The binder covered a largely hydrophobic patch on a rhodanese domain-containing protein from an unclassified member of the Porticoccaceae. Two neighboring phenylalanines projected from a loop beside a helical face of isoleucine, methionine and leucine, and charged and polar side chains lined the rim.

Target sequence: MTLPTNQPRKPDIETVFEPALGNIIIDIRHPQESADAPLAFASNRVLSIPFFNLQAELPELDKMLTYLIYCDKGIMSRLQANIMRDRGFEHIAVMDRRKPDSACF

The starting design was a minibinder of 90 residues: PELFEFELSDETLLLIKELMRDISDEEYEELKRHFSSEEKRNAVAALREYFIRIKNDPDDRAALREIISSFQRYFPDIIRKILEIIRERQ

Computed backbone of the complex, before any changes:
Amino acid sequence: MTLPTNQPRKPDIETVFEPALGNIIIDIRHPQESADAPLAFASNRVLSIPFFNLQAELPELDKMLTYLIYCDKGIMSRLQANIMRDRGFEHIAVMDRRKPDSACF
Amino acid sequence: PELFEFELSDETLLLIKELMRDISDEEYEELKRHFSSEEKRNAVAALREYFIRIKNDPDDRAALREIISSFQRYFPDIIRKILEIIRERQ
Repeated sequence: MTLPTNQPRKPDIETVFEPALGNIIIDIRHPQESADAPLAFASNRVLSIPFFNLQAELPELDKMLTYLIYCDKGIMSRLQANIMRDRGFEHIAVMDRRKPDSACF
Repeated sequence: PELFEFELSDETLLLIKELMRDISDEEYEELKRHFSSEEKRNAVAALREYFIRIKNDPDDRAALREIISSFQRYFPDIIRKILEIIRERQ
């Protein structure tokens, strides 16, 4: 092996396009947006915790679970995911519902 | 009179970020007390936390605009009050 396997720097927050079994999705959109375009999955729990309330709700969340943070553009969710990781949430990613780069070939 | 309905300048966004990051405990509590609803007080706290974490990095510029756009859309009175506080500090 010629490459170091140790990367002590924090990697960028991962983006996923589909939840895995047991992932909990946090929809941080404003309740009006959530009502206008409901987010639901057959096998994953969705928590509706708007971006303006999520900081207050963090103590009620189990840090050992895996959370996918969702918003429409991914900008607020990435910021929020970084905040949660800094507070000890080790299994966190951003969920993007836009089409993946399937034309990548 | 329609400042909250227009896109704020990058300079104004940076002033808001700096205020929310560096606001005194007294000013912060006064800002929160200005709003009677728990939802709006939580929103003030969230805004402060978001701006504490944003650096003046070119790749954070879009985040700054998105945060402010979201708060202007749903909490325009919070943004207006913050702008009043900035003006009073000058």

Helix 3 of the binder ran past the target's Phe52 and Asn53 toward Ile83 and Asp86, while helix 4 lay against the target's Ile75, Met76, Phe51 and Glu33. All structures and effects described here came from a prediction model rather than measurement, and real binding may differ. Each variant was made by swapping binder residues in the best design so far, called the incumbent, and was compared with it.

## Variant 1: R73K and F75Y

One would expect the variant combining R73K in helix 4 and F75Y in the following loop to bind more weakly than the incumbent. The binder's Arg73 had formed a salt bridge with the target's Glu33, which the shorter lysine only grazed. Tyr75 left the target's Phe52 for His30 and Phe51, and the binder's Tyr50 lost its hydrogen bond to the Phe51 backbone. Despite small gains elsewhere, the pair was dropped, and either swap could have been responsible.

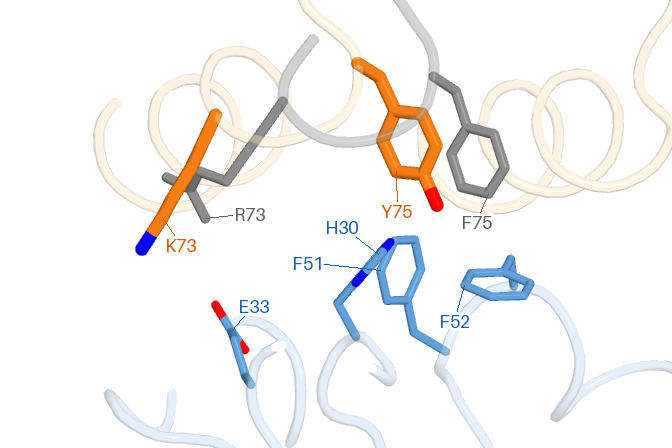
R73K and F75Y near the target's His30, Glu33, Phe51 and Phe52, with old side chains in gray, new ones in orange and target residues in blue. In every panel, a dashed line is a polar contact in that particular model; only those that persist from model to model count as bonds in the text.

## Variant 2: F75Y

For F75Y alone, predicted affinity fell relative to the incumbent. Tyrosine rested against the target's Phe52 just as phenylalanine had, so the contacts offered no explanation. The added hydroxyl may have been costly to bury in a hydrophobic spot. Phe75 was retained.

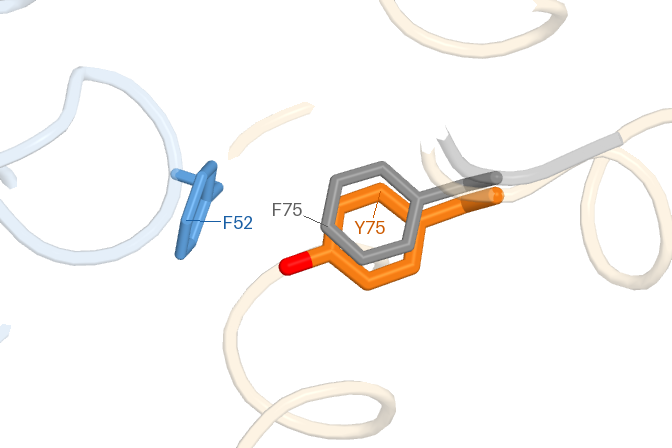
F75Y beside the target's Phe52.

## Variant 3: E39N

With E39N in helix 3, the modelled binder held the target about as firmly as before. Glu39 had lain against the target's Phe52, whereas the shorter asparagine merely brushed Phe52 and Asn53. That contact apparently contributed little, and the incumbent stood.

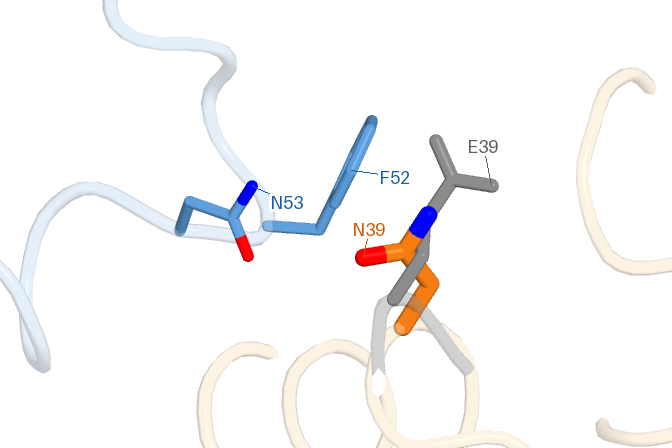
E39N with the target's Phe52 and Asn53.

## Variant 4: A43L

Predicted engagement of the target by the A43L variant waned sharply. Ala43, in helix 3, had scarcely reached the target's Phe52. Leucine packed against the ring, while the binder's Glu39 lost contact with it and Tyr50 gained packing on the target's Gln80. Leucine suits an aromatic partner chemically, so the likely problem was a lack of room. The swap was discarded.

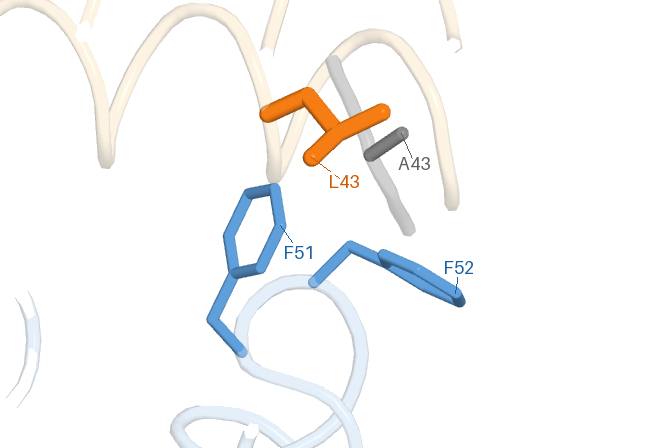
A43L next to the target's Phe51 and Phe52.

## Variant 5: E49V and F71Y

Consider E49V in helix 3 together with F71Y in helix 4, which improved predicted binding. Glu49 had touched the target's Gln55 and formed a salt bridge with Arg87. Valine gave up the bridge, kept Gln55 and added a hydrophobic contact with Ile83. Tyr71 packed on the target's Phe51 as Phe71 had, and the binder's Tyr50 traded packing on Met76 for Gln80.

Covering Ile83 may have helped, but neither swap was tested alone. Both were carried forward in the new incumbent.

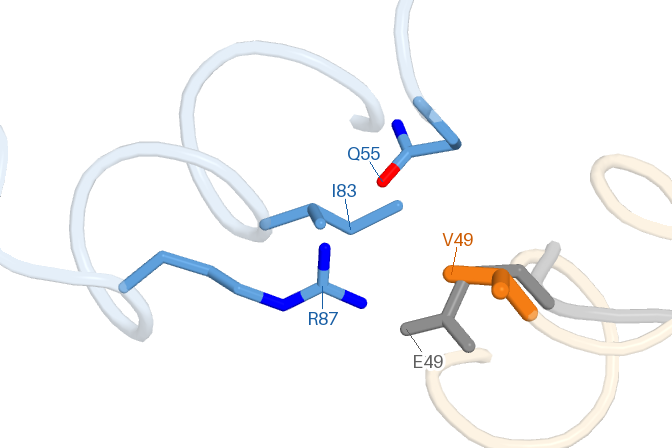
E49V among the target's Gln55, Ile83 and Arg87.

## Variant 6: N42Q and A46K

Our calculations indicated that N42Q with A46K, both in helix 3, strongly disfavored complex formation. In the incumbent, Asn42 had hydrogen-bonded to the target's Asn53, and Ala46 had sat against Phe52. The variant had no reliable pose from which to read new contacts. A long, charged lysine may have fitted badly beside the ring, or glutamine may have overshot its partner. Neither swap was kept.

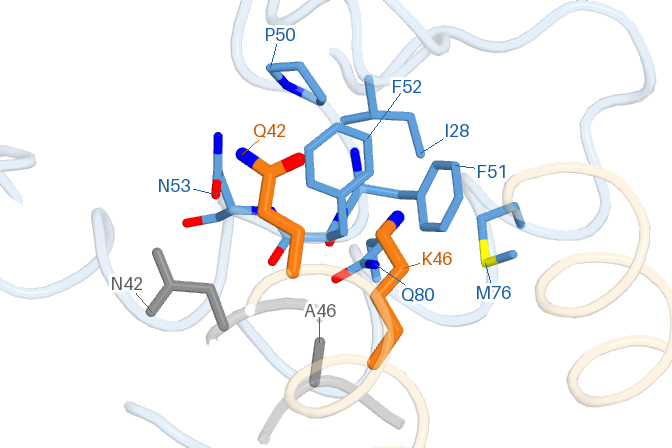
N42Q and A46K, with the variant laid onto the earlier pose, near target residues including Phe51, Phe52 and Asn53.

## Variant 7: A43L and A46L

One would expect the variant carrying both A43L and A46L to bind far more weakly than the incumbent. Both leucines packed on the target's Phe52, and Leu46 also reached Phe51. Although the binder's Tyr50 regained Met76, other contacts along helix 3 disappeared: Glu39 with the target's Phe52, Asn42 with Asn53, and Val49 with Gln55.

This pattern suggested that the added bulk propped the helix away from the target. Because A43L had been very unfavorable alone, the share due to A46L remained unknown. Both alanines stayed.

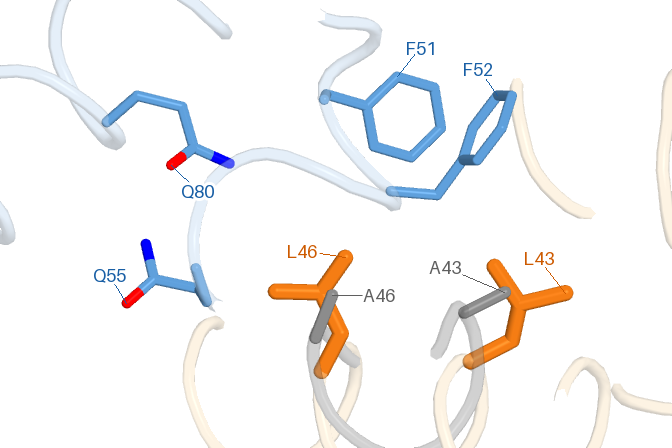
A43L and A46L with the target's Phe51, Phe52, Gln55 and Gln80.

## Variant 8: R53P

For the R53P variant, computed affinity fell below that of the incumbent. Arg53, late in helix 3, had stretched across the target's Leu79, Asn82 and Ile83 and formed a salt bridge with Asp86. Proline kept only Leu79 and Ile83, and the binder's Ser70 lost contact with the target's Phe51. The missing charge pair and proline's tendency to distort helices were both plausible causes. Arginine was retained.

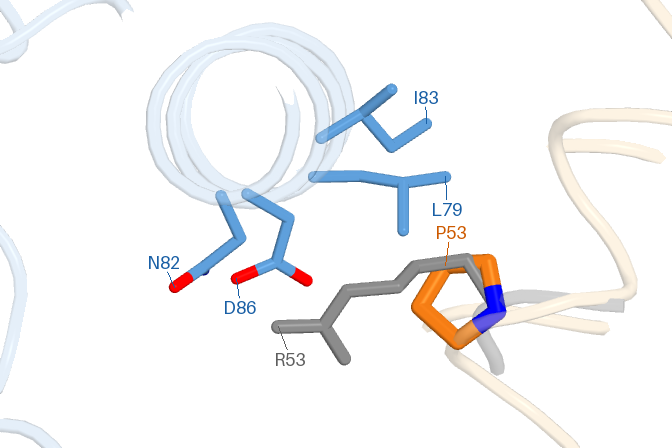
R53P facing the target's Leu79, Asn82, Ile83 and Asp86.

## Variant 9: F75W

With F75W, the binder held the target less firmly in the model. Tryptophan kept this loop position's contact with the target's Phe52 and extended to Phe51, while the binder's Ser70 lost its own contact with Phe51. Taken with the tyrosine result, this suggested a site that disfavored rings larger or more polar than phenylalanine. The incumbent was unchanged.

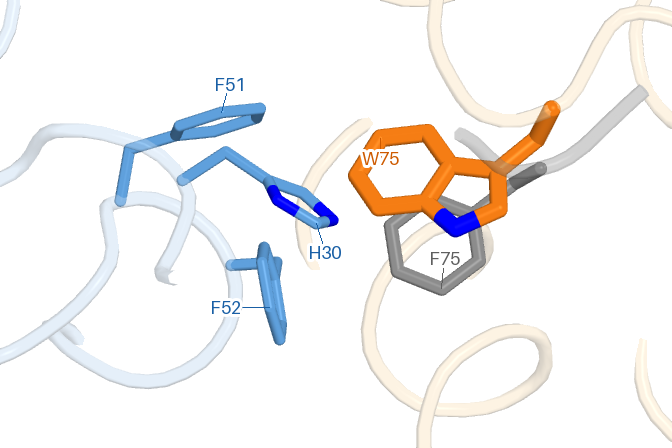
F75W with the target's His30, Phe51 and Phe52.

## Variant 10: D59K

Predicted engagement by the D59K variant persisted essentially unchanged. Neither aspartate nor lysine at this early position in helix 4 made lasting contact with the target, which probably explained why reversing the charge mattered so little. The swap was not adopted.

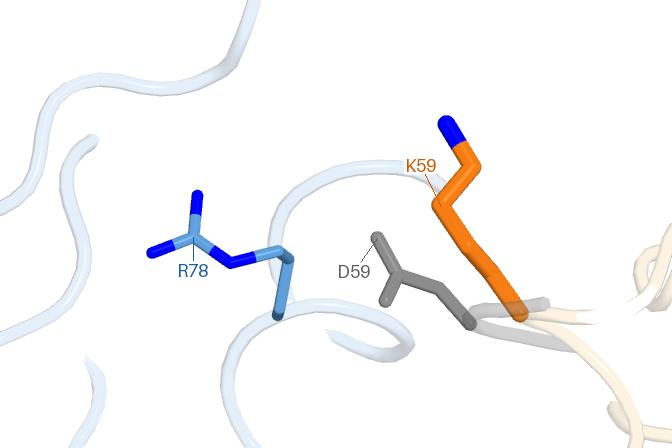
D59K, shown with the target's Arg78.

## Variant 11: A63S and Y74F

Consider A63S with Y74F, both in helix 4, which left predicted binding about where it was. Ser63, like alanine, only skimmed the target's Ile75. Tyr74 had packed on the target's His30 and Glu33 and hydrogen-bonded to Glu33. Phenylalanine lost that bond but kept the packing and added Phe51. Elsewhere, the binder's Ile67 lost the target's Met76, and Ser70 lost Phe51.

The hydroxyl of Tyr74 seemed dispensable, although gains and losses may have cancelled. The incumbent stood.

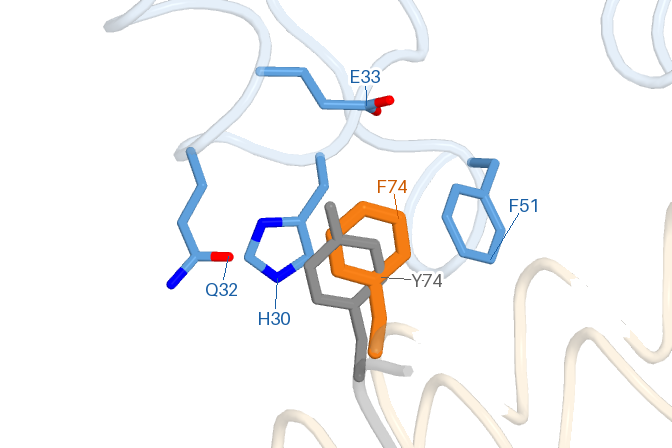
Y74F beside the target's His30, Gln32, Glu33 and Phe51.

## Variant 12: S70K

Our calculations indicated that S70K in helix 4 favored complex formation. Serine had touched only the target's Phe51. Lysine packed on both Phe51 and Met76 and formed a salt bridge with Glu33. The binder's Glu66 also gained contact with Met76, while Tyr50 lost its packing on Gln80.

Lysine probably suited this boundary because its hydrocarbon stem could cover the hydrophobic patch while its charged tip reached the acidic rim. This variant became the incumbent.

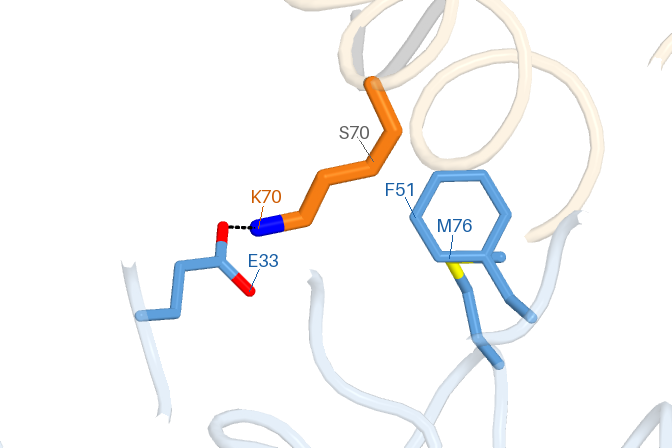
S70K among the target's Glu33, Phe51 and Met76.

## Variant 13: E7P and A62P

One would expect the variant with E7P and A62P to bind much more weakly than the incumbent. Glu7, in an early loop of the binder, had made no persistent target contact, and Ala62 in helix 4 had just grazed the target's Ile75. No dependable pose emerged for the variant. Proline restricts the backbone and lacks an amide hydrogen, so a disturbed fold seemed likelier than a lost contact. Both swaps were dropped.

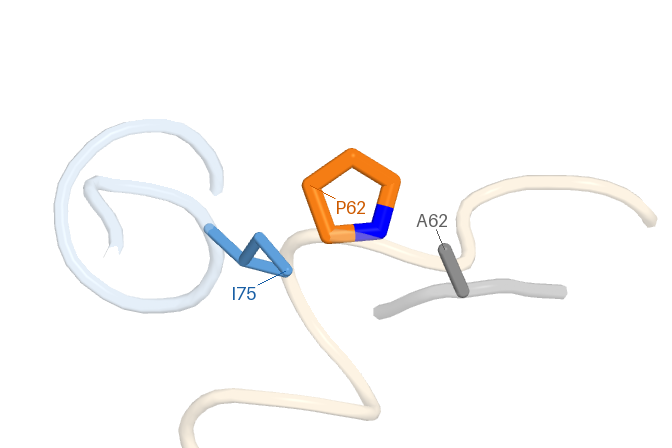
A62P near the target's Ile75, with the variant laid onto the earlier pose.

## Variant 14: Y50Q and F75L

For the variant combining Y50Q in helix 3 with F75L in the loop, predicted affinity fell steeply. Tyr50 had packed on the target's Phe51, Leu79 and Ile83 and hydrogen-bonded to Gln80 and the Phe51 backbone, while Phe75 had rested on Phe52. Neither replacement kept a steady contact, and the binder adopted a different pose. The two rings together apparently anchored the original arrangement, though their shares could not be separated. Both were retained.

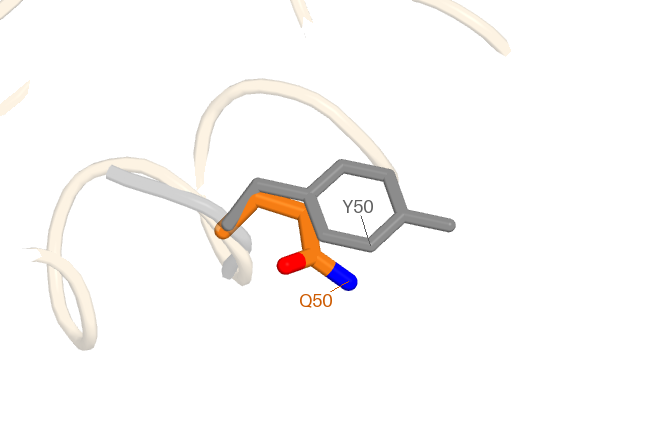
Y50Q, with the old binder laid onto the new pose and no target residue close enough to draw.

## Variant 15: V49D

With V49D, the modelled binder held the target roughly as firmly as the incumbent did. Aspartate gave up valine's packing on the target's Gln55 and Ile83 but restored a salt bridge to Arg87. The binder's Arg53 gained a hydrogen bond to Asn82 and lost packing on Asp86, and Tyr50 replaced Ile67 against the target's Met76.

This rim position seemed to accept either packing or charge pairing, a further reason not to credit valine alone for the gain in variant 5. Val49 stayed.

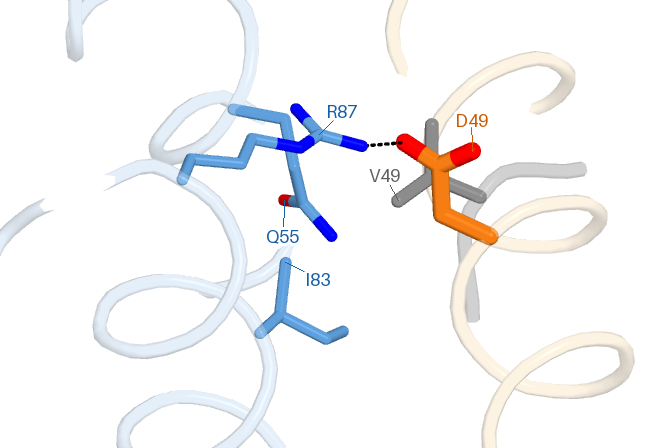
V49D with the target's Gln55, Ile83 and Arg87.

## Variant 16: D60L

Computed engagement of the target by the D60L variant remained about the same. Neither side chain at this helix 4 position kept in touch with the target, so the added hydrophobic surface presumably had nothing to cover there. The swap was not carried forward.

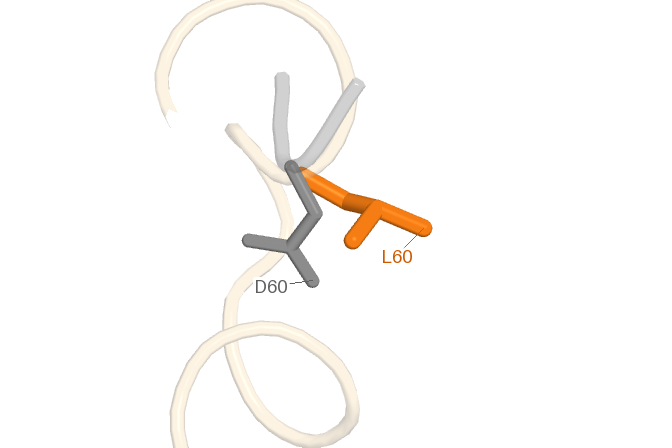
D60L, with no target residue close enough to draw.

## Variant 17: A62P

Consider A62P alone, which greatly worsened predicted binding. Alanine had made only marginal contact with the target's Ile75, yet the proline variant again gave no trustworthy pose. This swap was therefore enough to account for the result of variant 13, probably by distorting helix 4 ahead of its binding face. The incumbent stood.

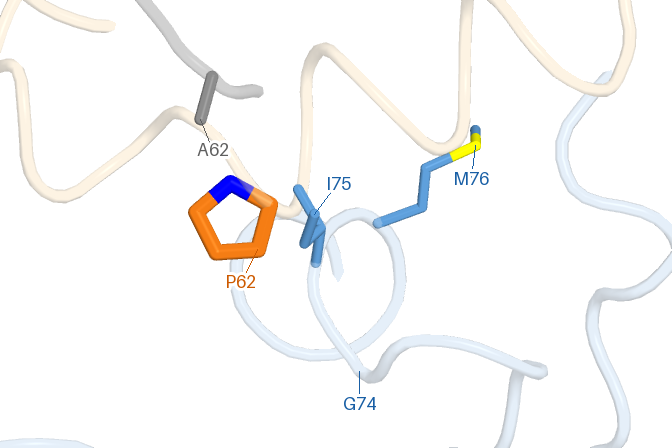
A62P near the target's Gly74, Ile75 and Met76, with the variant laid onto the earlier pose.

## What the predictions favored

The best design was variant 12, which carried E49V, S70K and F71Y. It was predicted to bind far better than the starting design, and its interface was modelled with confidence.

Final sequence: PELFEFELSDETLLLIKELMRDISDEEYEELKRHFSSEEKRNAVAALRVYFIRIKNDPDDRAALREIISKYQRYFPDIIRKILEIIRERQ

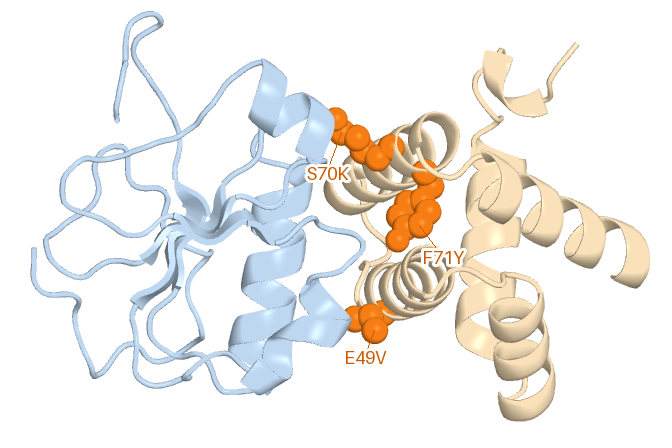
The final complex, with the target in pale blue, the binder in pale orange and side chains that differ from the start as orange spheres.

The predictions favored a binder with closely fitted aromatic rings over the target's Phe51 and Phe52. At the center, the binder's Tyr50 combined hydrophobic packing with hydrogen bonds. Tyr71 lay against Phe51, and position 75 preferred phenylalanine to tyrosine or tryptophan. The binder's Ile54 and Ile67 supplied aliphatic cover for the target's Leu79, with Ile67 also reaching Met76.

At the rim, the favored side chains were long ones that could pack and pair charges at once: the binder's Lys70 with the target's Glu33, Arg53 with Asp86, and Glu66, never varied, with Lys73. Binder position 49 accepted valine or aspartate, position 74 appeared to accept tyrosine or phenylalanine, and positions 39, 59 and 60 tolerated the swaps tried.

The predictions argued against bulk at binder position 43 and, less certainly, at 46, where alanines left room for the target's Phe52. They also disfavored removing the rings at 50 and 75 together, and placing proline at helical positions 53 or 62.